# Fitting a helical minibinder to a bacterial DUF3037 protein

The surface covered by the binder combined a helical face with several neighbouring loops, a mixture of aromatic rings, aliphatic side chains, charges and exposed backbone. It belonged to the target, a bacterial DUF3037 domain-containing protein, and a minibinder of 64 residues lay across it with two helices.

Target sequence: MHADKLYEYAVIRLVPKPEREEFFNIGVVMFSKKEKFIRVETKICPKKFALFCPELELKEIERSLDYFKKIANGDNFASPLSHLEIPERFRWLTAVRSAIIQTSRPHPGKSADLNKTFERLFAEAVL

Starting binder sequence: SKEKARKIYRLKQDYSAKMGALGMKHISEMEKSGDKWAVSKRFLKELNQITEAHEKELAALKAQ

Structure prediction before any mutation:
């Protein structure tokens, strides 16, 4: 067994109307500075979206998420922000999102296999 | 063609610049605004408008 790898993750949330203090989880973003690792996945249940978010457009939300995923992944043409180092991209993703798309606070952890841990966290939080 | 490829590259660079500027504007507005919901809806609308225009321009160039 190799040494455990340090990571941070945050849960991505949709907040339809902040004054109602309601949200549901739609994704996870995780990074590890030492491992030069960042991963983001999202999944929105259309039925849940229709019930919670009647004033929002699913297509617009999905485009916003695609943009954020491209920044996370360092896509050269998504934004100048894509050229930042991974920790800065993670901080941007967890700080800049709005009253509608938010994240939890980052949670630190250790893992022998970052991808397996990501998949477990995603299943627990989103699926 | 090489000219077509140059136009596509410039279009992608223009899109990247617009999205970066929008992101910075959104950060500033969120820090200053008392109505974060309105700021967030405006951000989503602007993001979609810029992206939709880019997608149309890109498709038109590729079809030439």
């Amino acid at each position: 067994m190799h040494a455990d790898k340090l990571y941070e993750y945050a849960v991505i949330r949709l907040v339809p109307k902040p004054e109602r203090e309601e949200f549901f989880n739609i994704g996870v973003v995780m990074f590890s500075k030492k491992e030069k690792f960042i991963r983001v996945e999202t999944k929105i249940c259309p039925k849940k979206f229709a019930l919670f978010c009647p004033e929002l457009e699913l297509k617009e939300i999905e485009r916003s998420l695609d943009y954020f995923k491209k920044i996370a992944n360092g896509d050269n043409f998504a934004s100048p922000l894509s050229h930042l180092e991974i920790p800065e991209r993670f901080r941007w993703l967890t700080a800049v999102r709005s009253a509608i798309i938010q994240t939890s606070r980052p949670h630190p952890g250790k893992s022998a296999d970052l991808n397996k841990t990501f998949e477990r966290l995603f299943a627990e939080a989103v699926l | 063609s090489k000219e077509k490829a140059r136009k596509i590259y410039r279009l992608k660079q223009d899109y990247s610049a617009k999205m970066g500027a929008l992101g910075m504007k959104h950060i500033s507005e969120m820090e200053k605004s008392g109505d974060k919901w309105a700021v967030s809806k405006r951000f989503l609308k602007e993001l979609n408008q810029i992206t939709e225009a880019h997608e149309k321009e890109l498709a038109a160039l590729k079809a030439q």

All structures and outcomes here were predicted by computer, and none was tested experimentally. Each mutant carried one swap in the binder and was compared with the reference, meaning the best design up to that point. A swap was carried forward only if it improved on the reference.

## Helix 2 along the target's helix and loops

The first mutant carried T51I, at a helix 2 threonine that had no steady contact with the target. Once it was introduced, the design became a weaker binder in the prediction. The mutant could not be placed on the target with confidence, so it offered no contacts to interpret. Position 51 lay near target R63, where a small polar side chain may have been easier to accommodate than a larger hydrophobic one.

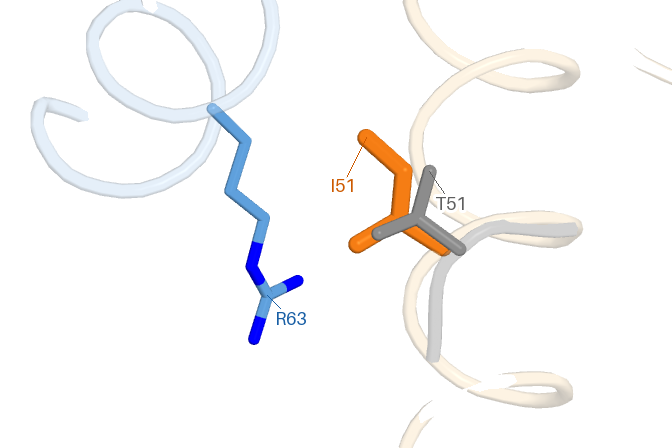
T51I is shown beside target R63, with the old side chain in gray, the new one in orange and the target in blue. In every panel, a dashed line is a polar contact in that particular model; only those that persist from model to model count as bonds in the text.

W37L shrank a helix 2 tryptophan that rested against target P16, K17, P18 and I100. Its computed effect on binding was neutral, and W37 stayed. Leucine still reached P18 and I100, which suggested that a smaller hydrophobic group could cover the useful part of this patch.

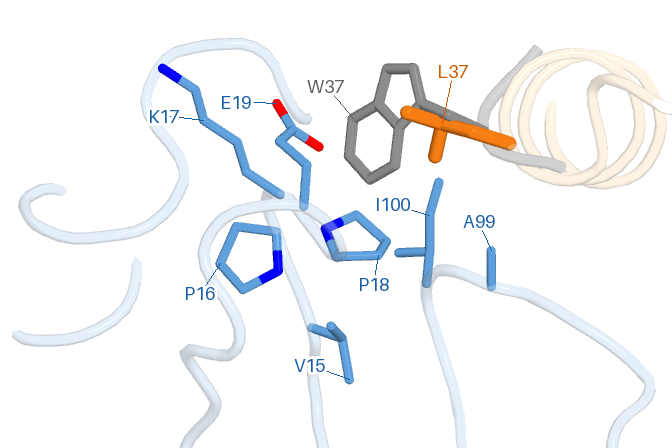
W37L is shown with target residues V15 to E19, A99 and I100.

L44V shortened a helix 2 leucine that leaned on target I100. If this swap went ahead, the reference was expected to be the better binder. No reliable arrangement of the complex emerged. Valine has less reach than leucine and is less comfortable in a helix, and either could have mattered.

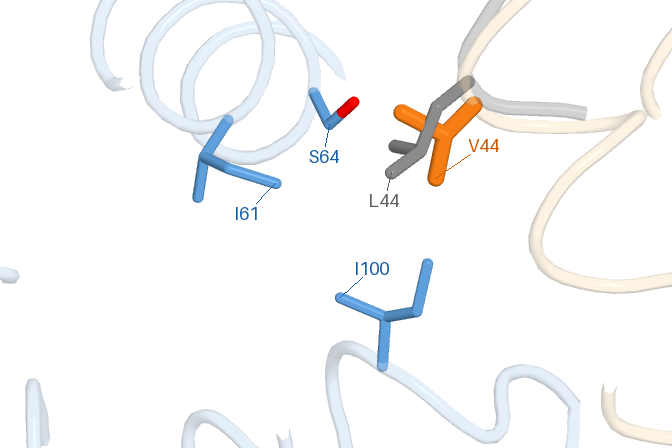
L44V is shown among target I61, S64 and I100.

L44K put a long, charged side chain in place of that same leucine against target I100. Due to this swap, the modelled interaction was undermined, and the binder's placement was again uncertain. Together with the valine result, this suggested that position 44 needed both length and a nonpolar tip.

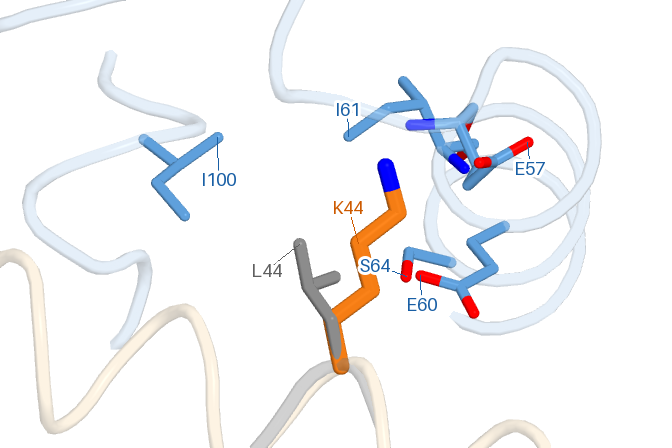
The L44K mutant is laid onto the earlier design's pose, with target E57, E60, I61, S64 and I100.

## The loop around target S98

M30N replaced a helix 1 methionine that lay against target S98. The mutant's affinity was estimated to be lower than that of the reference. Its binding geometry was too doubtful to read, but the short, polar asparagine probably could not cover the loop as a flexible methionine did.

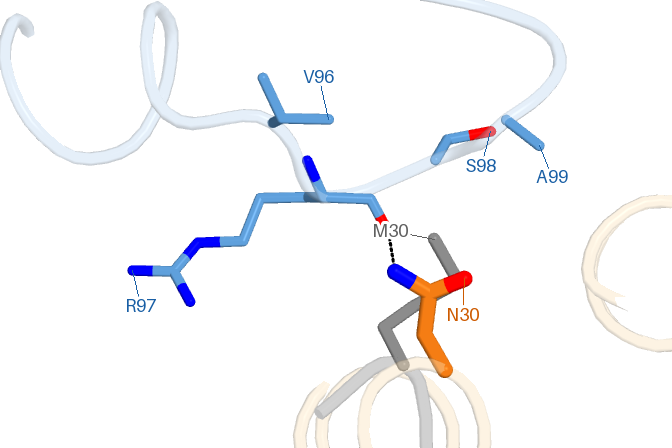
M30N is shown next to target V96, R97, S98 and A99.

## The helical face around target R63 and Y67

L47K changed a helix 2 leucine nestled against target R63, S64 and Y67. Once lysine was introduced, the design was predicted to become a weaker binder. No trustworthy complex was obtained. Lysine would plausibly have spoiled a hydrophobic contact while bringing a positive charge close to that of R63.

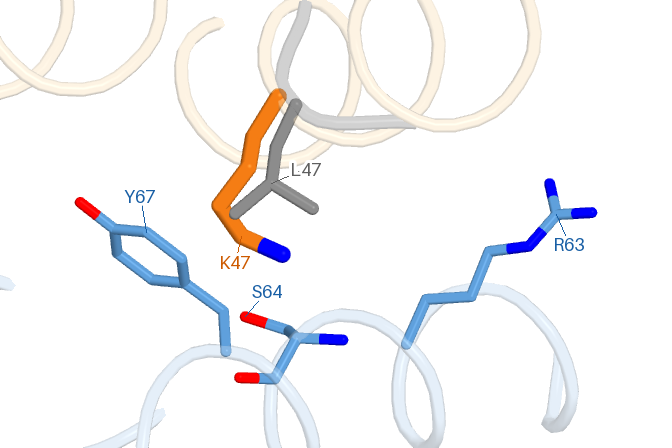
L47K is shown facing target R63, S64 and Y67.

F43Y added a hydroxyl to a helix 2 ring that contacted target F68. Its predicted effect on binding was positive, and this mutant became the reference. The tyrosine itself only grazed target Y67, but other contacts shifted: binder L44 left target I100 for E60 and I61, and binder E52 settled against target R63. The benefit may therefore have come from a reseating of helix 2, a reason to inspect the whole interface after even a small swap.

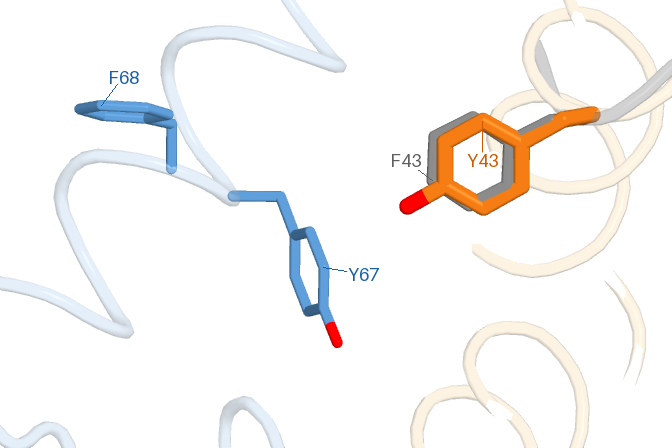
F43Y is shown with target Y67 and F68.

T51I was then made in the F43Y background, where the threonine lightly brushed target R63. If the swap went ahead here, the reference was expected to be the better binder by a wide margin. The mutant had no dependable placement. In both backgrounds, the extra bulk or the missing hydroxyl seemed ill suited to the neighbourhood of the arginine.

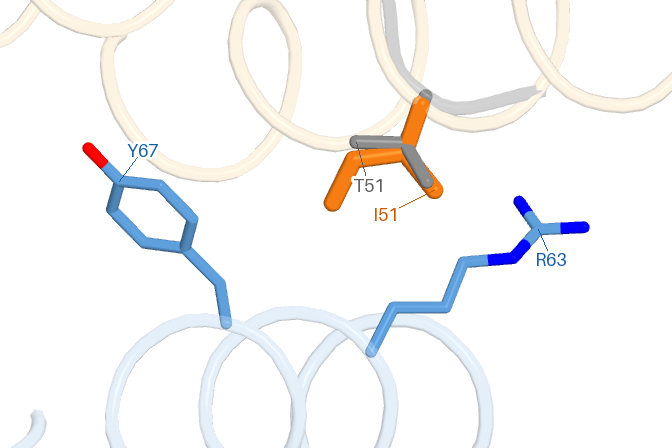
T51I is shown near target R63 and Y67.

E52V replaced a helix 2 glutamate that lay against target R63 and formed a salt bridge with it. Due to this swap, the computed interaction was reinforced, and E52V joined F43Y in the reference. Valine kept the contact with R63 without the charge pairing. Exposed salt bridges often contribute little because water competes for both partners, so a compact hydrophobic group against the arginine may have served better.

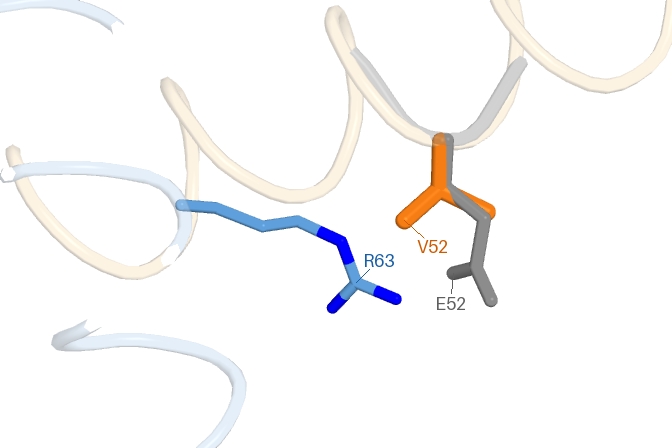
E52V is shown beside target R63.

## Helix 1 over the target's loops

G20L added a side chain at a helix 1 glycine that only skimmed target S79 and P80. This mutant's affinity was estimated to fall below that of the reference. Leucine reached target P80 and L81, but binder Y9 lost its contact with target F77, and binder L47 lost target Y67. The added bulk probably acted as a wedge, gaining local contact at the expense of the wider fit.

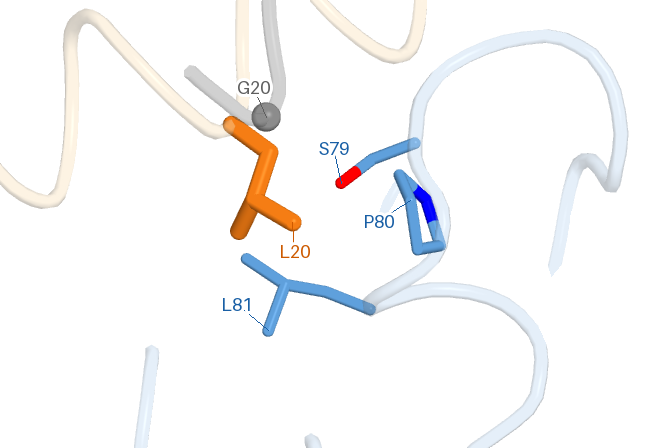
G20L is shown with target S79, P80 and L81.

I27S changed a helix 1 isoleucine in marginal contact with target W92 and R97. Once serine was introduced, the design was modelled as neither a tighter nor a weaker binder, so I27 stayed. Serine made no lasting contact with the target, which implied that the isoleucine had contributed little.

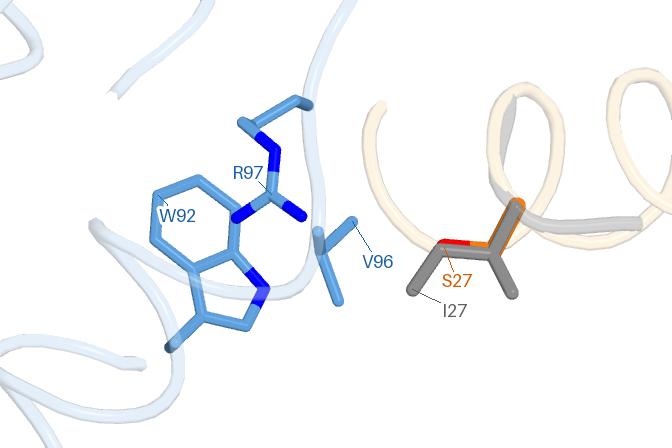
I27S is shown near target W92, V96 and R97.

Y15F removed the hydroxyl from a helix 1 tyrosine that brushed target Y67, F77 and A78. The effect on predicted binding was neutral, and the swap was not kept. Phenylalanine remained in light contact with F77 and A78, while binder T51 came to rest on target R63. The hydroxyl appeared dispensable.

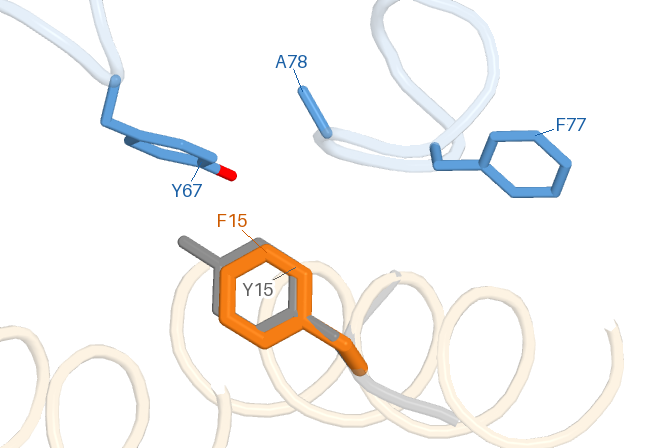
Y15F is shown with target Y67, F77 and A78.

S16W put the largest side chain in place of a helix 1 serine that sat against target F77. If it went ahead, the reference was predicted to be by far the better binder. The mutant found no convincing position on the target. Serine was already close enough to touch the loop, so there was probably no room for an indole ring.

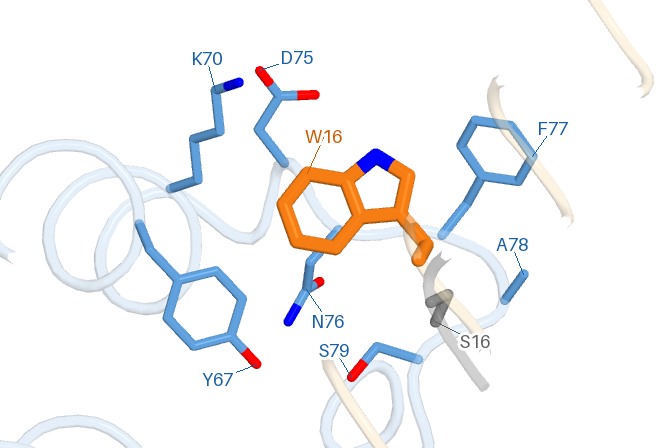
S16W is shown among target Y67, K70 and residues D75 to S79.

## The target helix from E60 to Y67

N48S shortened a helix 2 asparagine that touched target E60 and R63, with hydrogen bonds to the E60 backbone and to R63. Due to this swap, the predicted interaction was strengthened, and N48S was carried forward with F43Y and E52V. Serine gave up the backbone bond but still touched E60 and bonded to R63.

Further along the helix, binder W37 traded target P16 for E55, and binder K41 left target I100 and bonded to the E55 backbone. Binder L44 moved off target E60 and regained I100. The smaller residue may have let helix 2 settle more favorably while preserving a polar link.

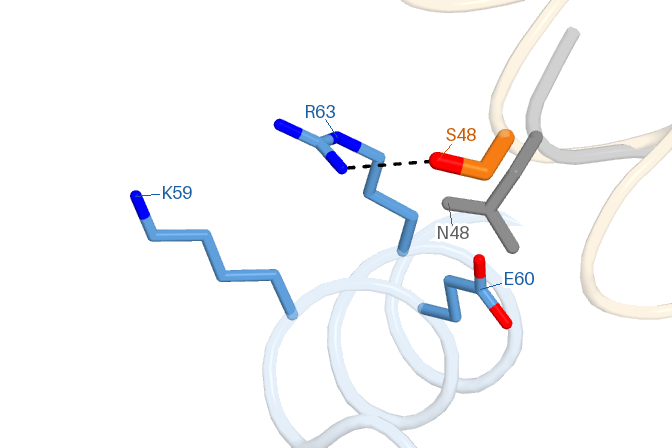
N48S is shown with target K59, E60 and R63.

M19Y placed an aromatic ring at a helix 1 methionine that rested on target Y67. The mutant's estimated affinity was lower than that of the reference. Tyrosine still met Y67, but binder L47 and V52 both lost their hold on target R63. The rigid ring may have displaced helix 2 where methionine could bend to fit.

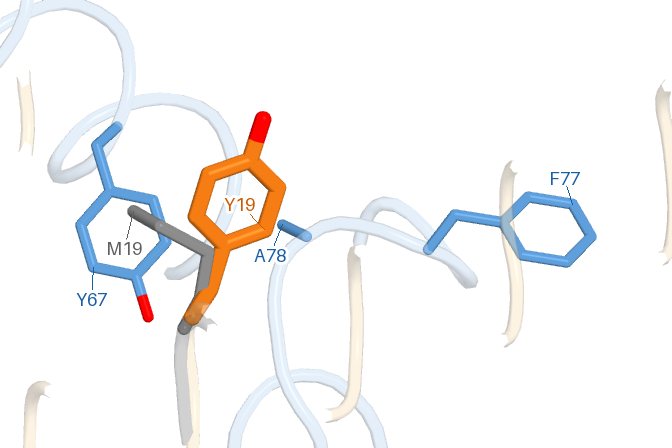
M19Y is shown beside target Y67, F77 and A78.

## The loops at target A99 and F77

S40L replaced a helix 2 serine that fitted against target A99 and I100 and hydrogen-bonded to the A99 backbone. Once leucine was introduced, the design was computed to be a much weaker binder. Its position on the target could not be established. A leucine side chain cannot form that hydrogen bond, and it probably also crowded the loop.

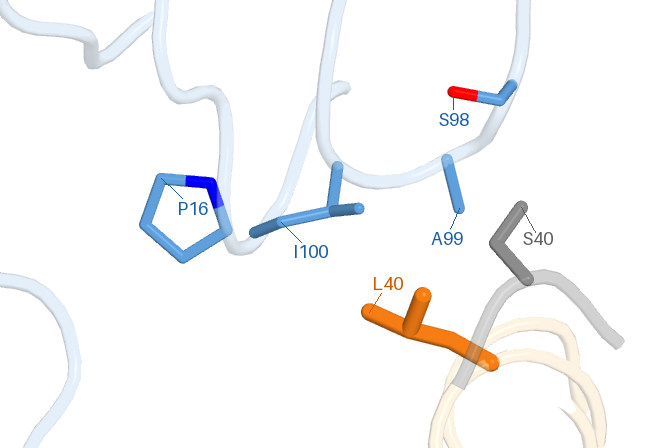
S40L is shown with target P16, S98, A99 and I100.

K12Y changed a helix 1 lysine that lay along target F77. The predicted effect on binding was negative, and K12 stayed. Tyrosine touched F77 as well, so the contacts did not explain the difference.

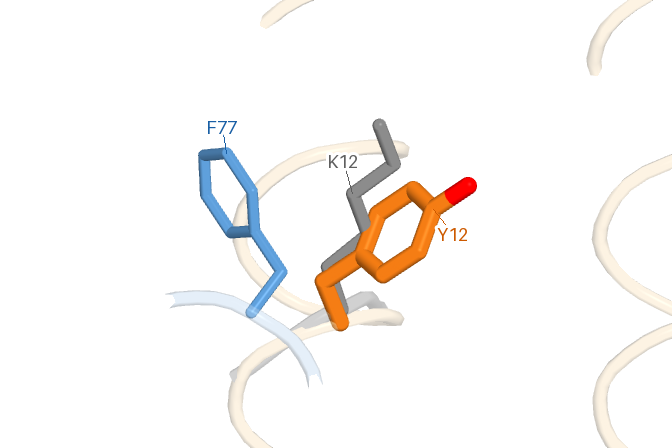
K12Y is shown next to target F77.

## The interface as a whole

The best design combined F43Y, N48S and E52V. It was predicted to bind far better than the starting design, and its interface was modelled with confidence.

Final binder sequence: SKEKARKIYRLKQDYSAKMGALGMKHISEMEKSGDKWAVSKRYLKELSQITVAHEKELAALKAQ

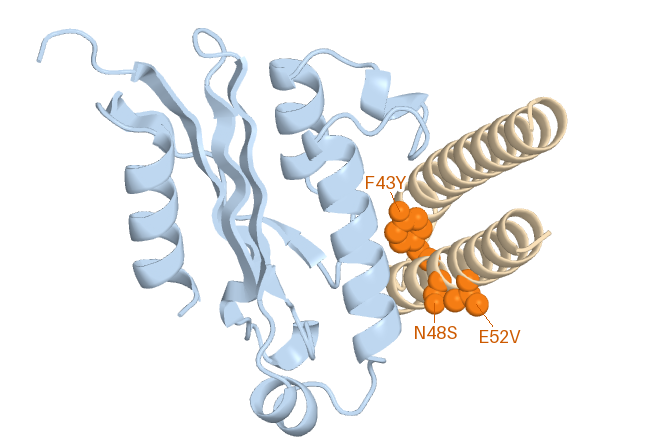
The whole final complex is shown with the target in pale blue, the binder in pale orange and the side chains of F43Y, N48S and E52V as orange spheres.

The predictions favored a hydrophobic ridge on binder helix 2, with L44 against target I61 and I100, and L47 against target R63, S64 and Y67. Binder position 37 covered target P18 and I100 with either tryptophan or leucine, and tyrosine was preferred to phenylalanine at 43. Small hydrogen-bonding residues flanked the ridge, with binder S40 at the backbone of target A99 and binder S48 at target R63. Next to that arginine, valine was favored over glutamate at binder position 52, but threonine over isoleucine at 51, so hydrophobicity had to be judged site by site.

On helix 1, the predictions favored keeping flexible methionines at 19 and 30, against target Y67 and S98 respectively, while binder Y9 and K12 covered target F77. Binder positions 15 and 27 tolerated the swaps tried. The changes to avoid, on this computed evidence, were lysine at 44 or 47, shorter side chains at 30 or 44, tyrosine at 12 or 19, and bulk at 16, 20 or 40, where the binder passed close to the target's loops.